# Editing a nanobody against a NIPSNAP family protein

The target is a NIPSNAP family protein from Actinomycetes, possibly a single domain of a longer chain. The site spans a helical face and the strands beside it, mixing greasy side chains with charged ones. Every structure and outcome here comes from computation, not from measurement.

The target sequence: MLYEVREYMVIPGRLSTVIELFNEVTLGLFAKHEMDLVHIGRTWIGQESLNELVYTMRFNDLAEMESKWTAFLQDPEWIAAITAKEADGPLYQSIRRRLLDPGPFDVKAG

The starting binder, a nanobody: EVQLLESGGGLVQAGDSLRLSCAASGRTFHIFGTGWFRQAPGKEREFVAAIGRLGNETYYADSVKGRFTISRDNAKNTVYLQMNSLKPEDTAIYYCAAGGDFFGLFVGREKNYDYWGQGTQVTVSS

The predicted pose of the binder on its target:
Amino acid sequence: MLYEVREYMVIPGRLSTVIELFNEVTLGLFAKHEMDLVHIGRTWIGQESLNELVYTMRFNDLAEMESKWTAFLQDPEWIAAITAKEADGPLYQSIRRRLLDPGPFDVKAG
Amino acid sequence: EVQLLESGGGLVQAGDSLRLSCAASGRTFHIFGTGWFRQAPGKEREFVAAIGRLGNETYYADSVKGRFTISRDNAKNTVYLQMNSLKPEDTAIYYCAAGGDFFGLFVGREKNYDYWGQGTQVTVSS
């Protein structure tokens, strides 16, 4: 199992548009392409409070991750949505992405 | 639709610097990640550098790390490749490419790029 953590730093004043994009389009496309969303949230307390969206995707392996992101990124619905939402300027200042390796921690279910 | 046009290639001597530009036409360039690839005579095309659509994530082939710097200016729809300390081995046609905004090891895979420029020749003598 691979976990991809994504951190989107939102341009001030654009957060409602980002939430709209995810609720109306992005989350549906994750389901359409069978992409496993582990969690999603807005940073409430901490650095970048109320200006940052964080979510984690789970993949079986690198091949699945590449295949599913390829399908998502080439989806005409995604292209149309992000193009429309960014017509008057970008939504994000930056995106930081990291892929966690599958070990070495032995986390037991409680 | 995105159309890409490389410029800034030419003939230089070993140790010189050169800056390549990739100008995009079309209103959707900002949604794509961008990469530079190169092809030397008789060789397969290889990855050089890539940059995420927002400009904050950059990637380099091992052979160019520390010598090349990729950057982007979305207000001008342009991506740049600053090439310092050029070597004869850097001689190639350099291609700009745009595709989905991947990260990590996926940015070096040609199949992930949907739009390609015509290429610009860089020749490093001596």
């Amino acid at each position: 199992m691979l976990y991809e953590v994504r951190e989107y730093m939102v341009i001030p004043g654009r957060l409602s548009t980002v939430i709209e994009l995810f609720n109306e389009v992005t989350l549906g496309l994750f389901a359409k392409h069978e992409m496993d969303l582990v969690h999603i949230g807005r940073t409430w307390i901490g650095q970048e409070s109320l200006n940052e969206l964080v979510y984690t995707m789970r993949f079986n392996d690198l091949a699945e991750m590449e295949s599913k992101w390829t399908a998502f990124l080439q989806d005409p619905e995604w292209i149309a949505a992000i193009t429309a939402k960014e017509a008057d300027g970008p939504l994000y200042q930056s995106i930081r992405r990291r892929l966690l390796d599958p070990g070495p921690f032995d986390v037991k279910a409680g | 639709e995105v159309q890409l046009l490389e410029s800034g290639g030419g003939l230089v001597q070993a140790g010189d610097s050169l800056r390549l530009s990739c100008a995009a036409s079309g209103r959707t360039f900002h949604i794509f990640g961008t990469g530079w690839f190169r092809q030397a005579p008789g060789k397969e095309r290889e990855f050089v550098a890539a940059i995420g659509r927002l400009g904050n994530e950059t990637y380099y082939a091992d052979s160019v790390k520390g010598r090349f710097t990729i950057s982007r200016d979305n207000a001008k729809n342009t991506v740049y490749l600053q090439m310092n300390s050029l070597k004869p081995e850097d001689t190639a046609i350099y291609y700009c490419a745009a595709g989905g905004d991947f990260f990590g090891l996926f940015v070096g895979r040609e199949k992930n790029y949907d739009y390609w420029g015509q290429g610009t020749q860089v020749t490093v003598s001596s």

Numbering runs sequentially along each chain, rather than by an antibody scheme. The target's helices contribute residues from L62 to E86, while its strands supply E4, R6 and Q93 through L99. Each variant is built from, and compared with, the incumbent, the best design so far. Edited positions always belong to the binder, and the residues they touch belong to the target.

## D to M at position 101, F to E at position 103

In the binder's CDR3 loop, D101 makes a salt bridge and a backbone hydrogen bond with the target's R97. F103 rests against E4, M65, R97 and R98. Is editing both a gain, a loss or no change?

A large predicted loss. M101 only grazes L73, while E103 takes over the bonds to R97. Moving the acid may not make up for losing the aromatic ring, though the edits cannot be judged separately.

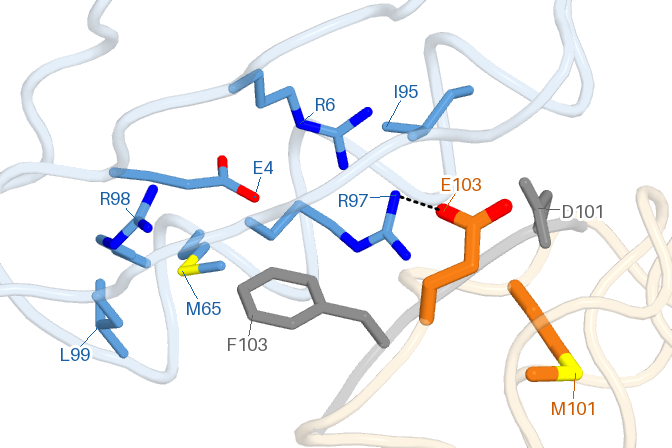
F103E and D101M near the target's E4, M65 and R97, with old side chains gray, new ones orange and target residues blue. The close-ups each come from a single predicted structure, whose polar contacts are dashed; the text counts only contacts that most of the models share.

## I to M at position 31, K to R at position 111

I31, in CDR1, nestles against the target's I79 and I82, and K111, in CDR3, forms a salt bridge with E66. Do these edits hurt or help?

They hurt predicted binding badly. The variant cannot be placed reliably on the target. Both edits preserve the general chemistry, so shape may matter, but there are no contacts to show which is responsible.

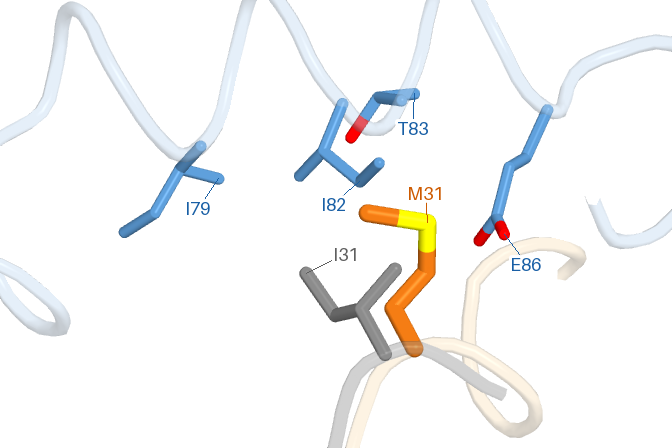
I31M beside the target's I79, I82, T83 and E86.

## E to M at position 57

E57, in CDR2, pairs with the charge of the target's R97 and hydrogen-bonds to its backbone. Could methionine give a tighter hold?

No, the modelled hold is far looser, and no dependable binding arrangement emerges. Methionine has similar reach but no charge, which suggests that the acid matters here.

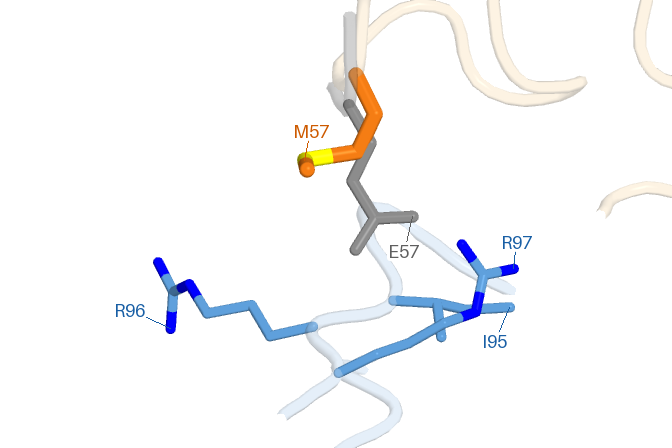
E57M beside the target's I95, R96 and R97.

## R to K at position 53

R53, in CDR2, forms a salt bridge with the target's E86. Does lysine weaken the interaction?

Yes, it is predicted to weaken it greatly. K53 loses the bridge and merely brushes I82 and I95. Positive charge alone seems insufficient, perhaps because arginine's longer reach and broad tip are needed to meet E86.

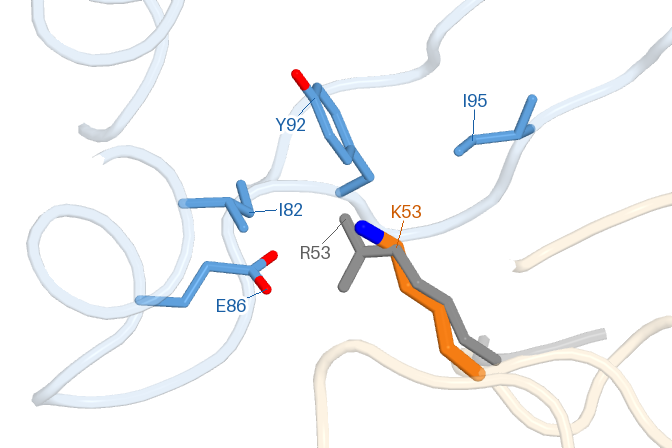
R53K among the target's I82, E86, Y92 and I95.

## L to I at position 54, D to Y at position 101

L54, in CDR2, lies against the target's Y92, S94 and I95, while D101 bonds to R97. What happens to binding when both change?

It likely falls a long way. I54 loses S94. Y101 settles on W69 and L73, and the binder's F102 gives up its contacts on that helix, gaining a backbone hydrogen bond to R97. Tyrosine appears to displace its neighbor while sacrificing a salt bridge, although the edit at 54 may also contribute.

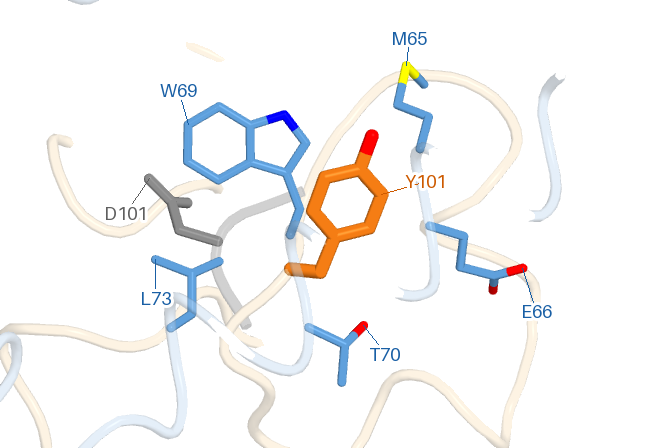
D101Y near the target's W69, T70 and L73, with the old binder laid onto the new pose.

## N to D at position 112

N112, in CDR3, hydrogen-bonds to the target's E66. Gain, loss or no change from aspartate?

A large loss in the prediction, with no trustworthy placement of the binder. Aspartate keeps the shape but replaces a hydrogen-bond donor with a negative charge, which E66 probably repels.

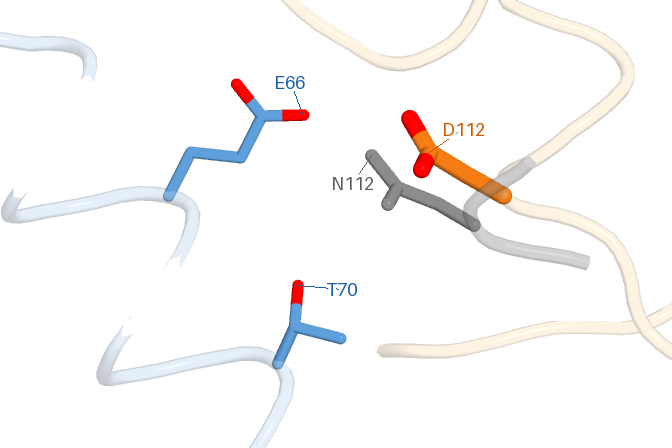
N112D beside the target's E66 and T70.

## D to P at position 101

D101 engages the target's R97 through both a salt bridge and a backbone hydrogen bond. Does proline hurt or help?

It hurts severely in the model, which finds no convincing complex. Proline removes the charge and restricts the backbone, and either could disturb the loop's approach to R97.

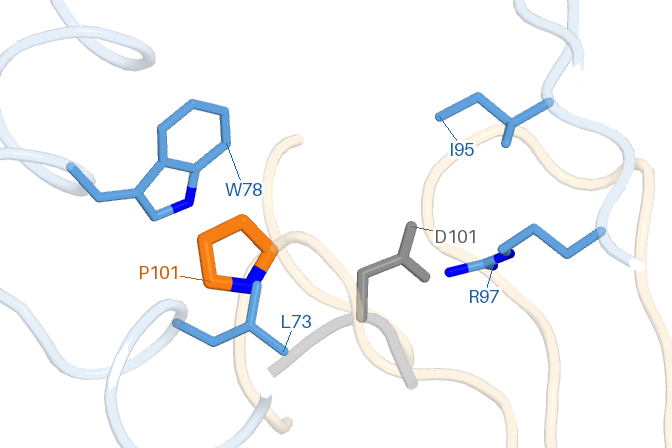
D101P near the target's L73, I95 and R97, with the variant laid onto the earlier design's pose.

## N to D at position 56, D to Y at position 114

N56, in CDR2, touches the target's S94 and hydrogen-bonds to the backbone of I95. D114, in CDR3, only skims Q74. Could these edits tighten the hold?

No, the predicted hold is looser. D56 keeps S94 but loses the hydrogen bond. Y114 lies against T70 and Q74, while the binder's F102 loses T70 and its F103 loses M65. The new packing may come at the expense of existing contacts, but neither edit can be singled out.

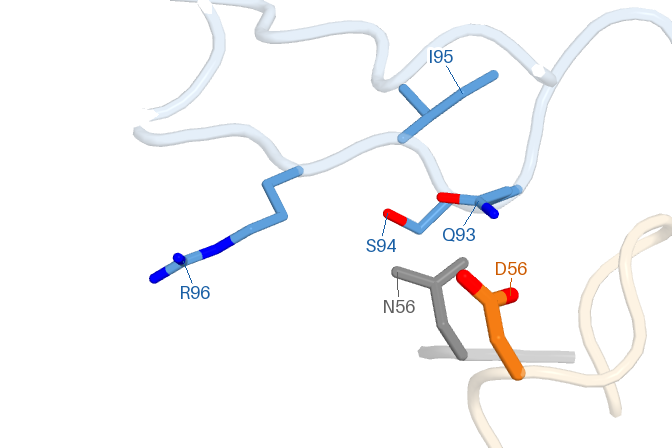
N56D along the target's Q93, S94, I95 and R96.

## I to F at position 31, F to E at position 102

I31 meets the target's I79 and I82, and F102, in CDR3, covers W69, T70 and L73. Does this pair of edits weaken the interaction?

Yes, the computed interaction weakens sharply, and the binder's position becomes uncertain. Glutamate is a poor chemical match for the greasy W69 and L73, and phenylalanine could crowd position 31. Either might be enough.

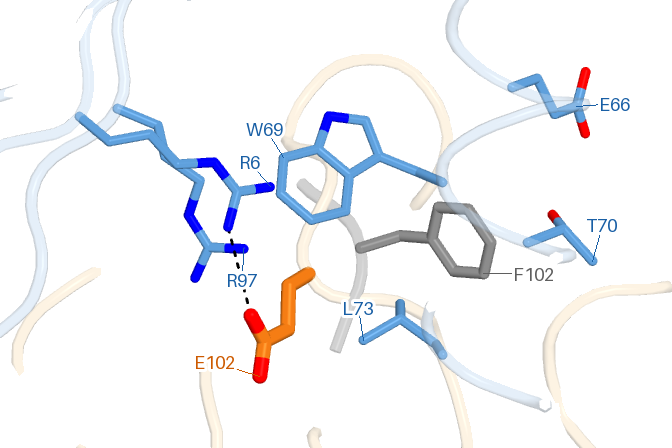
F102E near the target's W69, T70, L73 and R97.

## N to V at position 56, F to L at position 102

N56 contacts the target's S94 and the I95 backbone, while F102 sits on W69, T70 and L73. What happens to binding with valine and leucine in their places?

It likely goes up, and this variant becomes the incumbent, carrying both edits forward. V56 lightly touches Q93 and S94, and L102 keeps W69 and L73. Leucine may fit that hydrophobic patch more comfortably, but the contacts don't explain the gain, and neither edit can claim it alone.

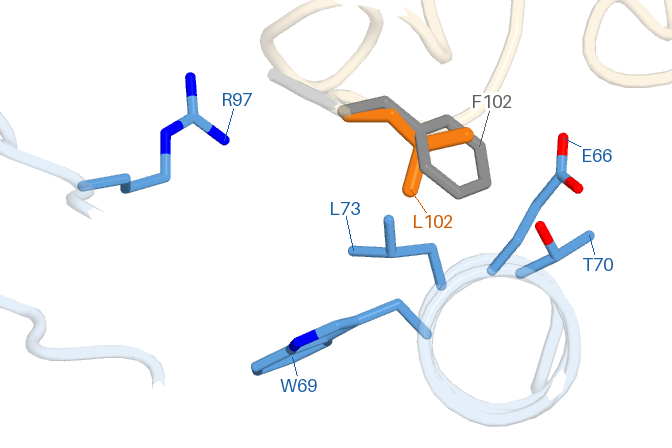
F102L near the target's W69, T70, L73 and R97.

## G to I at position 100

G100, in CDR3, has no side chain and hardly reaches the target's L73. Is isoleucine a gain, a loss or no change?

A predicted loss. I100 presses against T70 and L73, but the binder's D114 loses a hydrogen bond it makes to Q74 in the incumbent. The loop may need glycine's small size or flexibility more than it needs added contact.

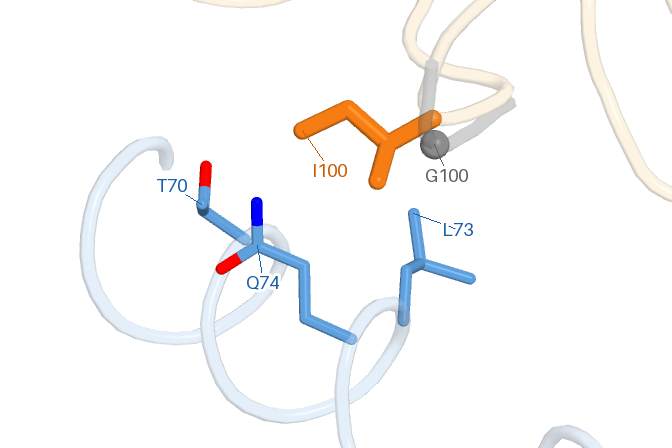
G100I beside the target's T70, L73 and Q74.

## F to I at position 106

In the incumbent, F106 of CDR3 spreads across the target's L62, M65 and E66. Does isoleucine hurt or help?

It hurts the predicted binding a great deal, leaving no reliable docked structure. Isoleucine is still hydrophobic, so the broad, flat ring is probably what suits this stretch of helix.

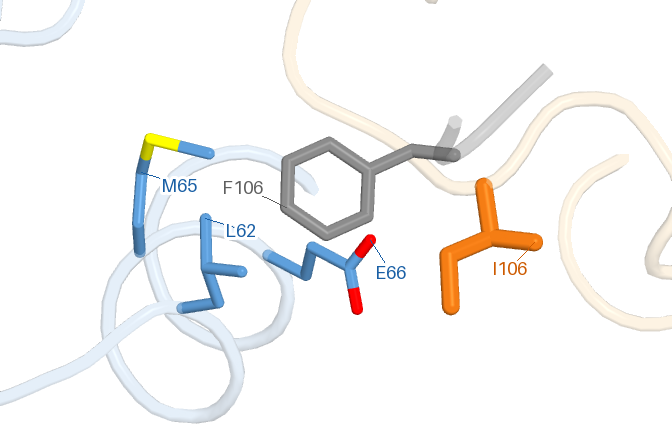
F106I beside the target's L62, M65 and E66.

## R to F at position 53, F to M at position 106

R53 pairs with the target's E86, and F106 leans on L62, M65 and E66. Could editing both give a tighter hold?

No, the expected hold is much looser, and the model cannot settle on a complex. One edit removes a salt bridge and the other an aromatic ring. Both are plausible causes.

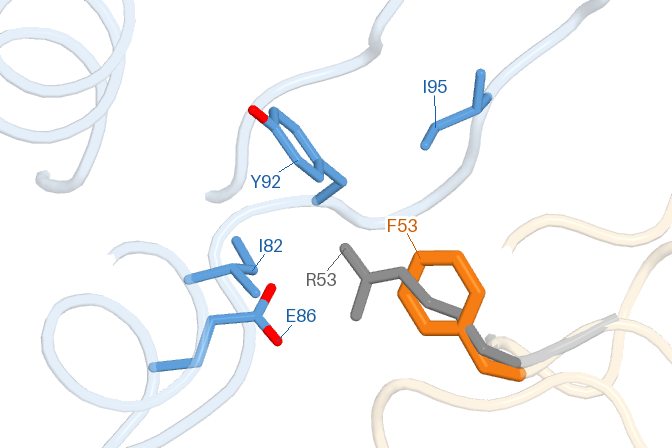
R53F near the target's I82, E86 and I95, with the variant laid onto the earlier design's pose.

## I to P at position 31, D to E at position 101

I31 sits against the target's I79 and I82, and D101 bonds to R97. Do proline and glutamate weaken the interaction?

Yes, heavily, according to the prediction, and no credible binding geometry remains. Proline could reshape CDR1, while glutamate keeps the charge but may carry it too far out. Their effects cannot be separated.

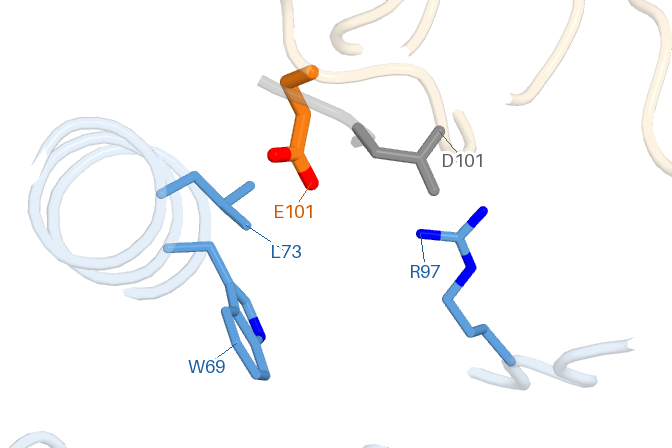
D101E near the target's W69, L73 and R97, with the variant laid onto the earlier design's pose.

## F to G at position 106

F106 lays its ring on the target's L62, M65 and E66. What happens to binding with glycine here?

It likely drops steeply, with the binder's placement again in doubt. Removing the side chain presumably leaves M65 uncovered and loosens the loop. Together with the isoleucine variant, this points to a need for the ring.

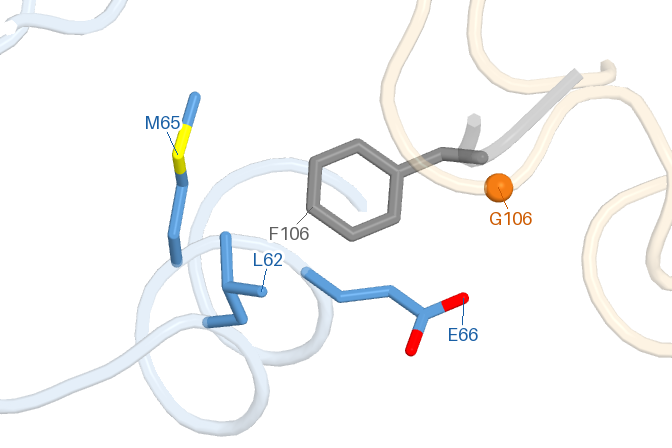
F106G near the target's L62, M65 and E66, with the variant laid onto the earlier design's pose.

## R to Y at position 53, D to A at position 114

R53 makes its salt bridge with the target's E86, while D114 touches and hydrogen-bonds to Q74. Gain, loss or no change from editing both?

A loss in the model. Y53 rests on E86 and hydrogen-bonds to it, and A114 scarcely reaches Q74. A neutral hydrogen bond may only partly replace the salt bridge, although the reduced contact at 114 could also count.

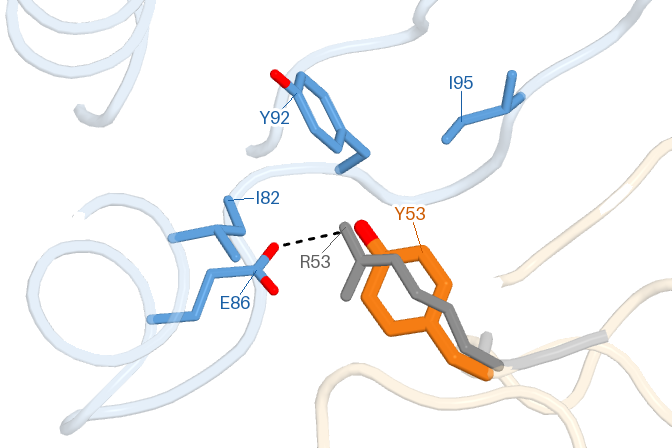
R53Y among the target's I82, E86, Y92 and I95.

## F to W at position 103

In the incumbent, F103 contacts the target's E4, M65 and R97. Does tryptophan hurt or help?

It helps predicted binding, and this variant becomes the incumbent. W103 keeps those contacts, extends to R98 and L99, and hydrogen-bonds to E4, although the binder's H30 slips off E86. The larger ring probably fills the space between helix and strands better, with its NH suiting the nearby acid.

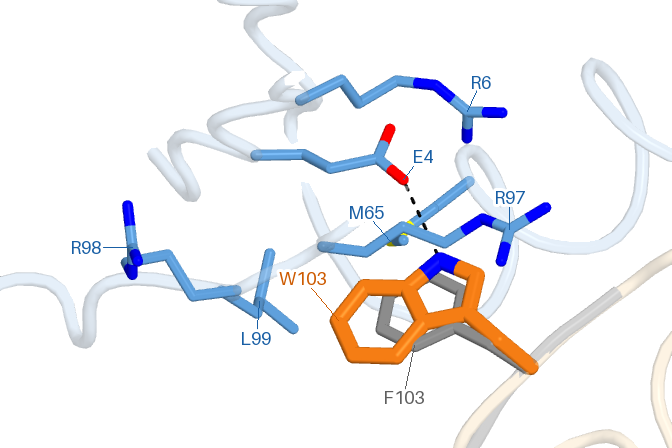
F103W among the target's E4, M65, R97, R98 and L99.

## D to L at position 114

D114 hydrogen-bonds to the target's Q74. Could leucine give a tighter hold?

No, the predicted hold stays similar, so the incumbent is kept. L114 lies against Q74 without the hydrogen bond, and the binder's N112 gains one to T70. These changes may roughly cancel, suggesting that the bond to Q74 is replaceable.

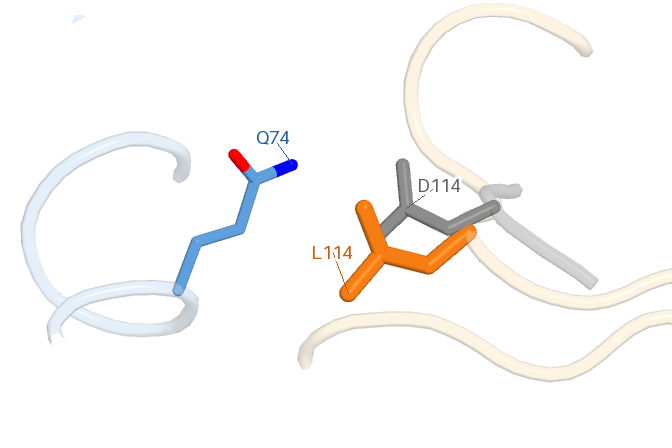
D114L beside the target's Q74.

## The resulting design

The best design overall carries N to V at position 56, F to L at position 102 and F to W at position 103. It is predicted to bind better than the starting nanobody, and its interface is modelled with confidence.

Its sequence: EVQLLESGGGLVQAGDSLRLSCAASGRTFHIFGTGWFRQAPGKEREFVAAIGRLGVETYYADSVKGRFTISRDNAKNTVYLQMNSLKPEDTAIYYCAAGGDLWGLFVGREKNYDYWGQGTQVTVSS

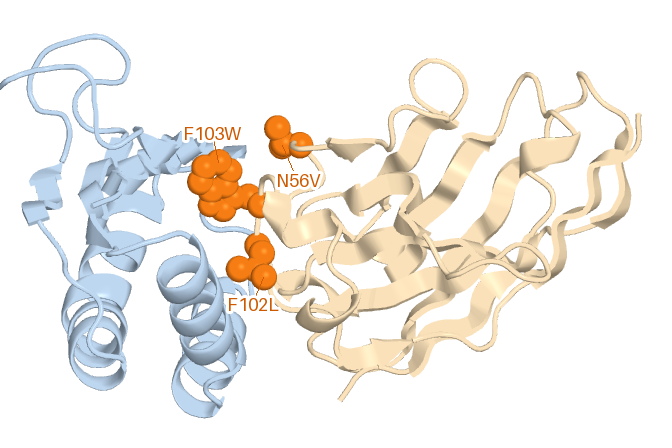
The whole final complex, with the target pale blue, the binder pale orange and side chains that differ from the start as orange spheres.

## What this target wants

The predictions favor a hydrophobic CDR3 center surrounded by well-matched charges. On the binder, they favor tryptophan at 103 to reach the target's E4, M65 and R97 through L99, and phenylalanine at 106 over M65 and E66. Leucine at 102 suits W69 and L73, though it is only tried together with valine at 56. Isoleucine at 31 meets I79 and I82, and leucine at 54 meets S94 and I95, but the evidence for both also comes from paired edits.

Around that center, the predictions favor the binder's E57 and D101 facing the target's R97, and its R53 facing E86. The target's E66 is served by the binder's R109, K111 and N112, all positive or able to donate a hydrogen bond. Position 114 accepts either aspartate or leucine.

The models argue against removing the acids that meet R97, placing an acid beside E66, shrinking the ring at 106 or putting isoleucine's bulk at 100. Even swaps that look conservative, such as R to K at position 53, can carry a large predicted cost.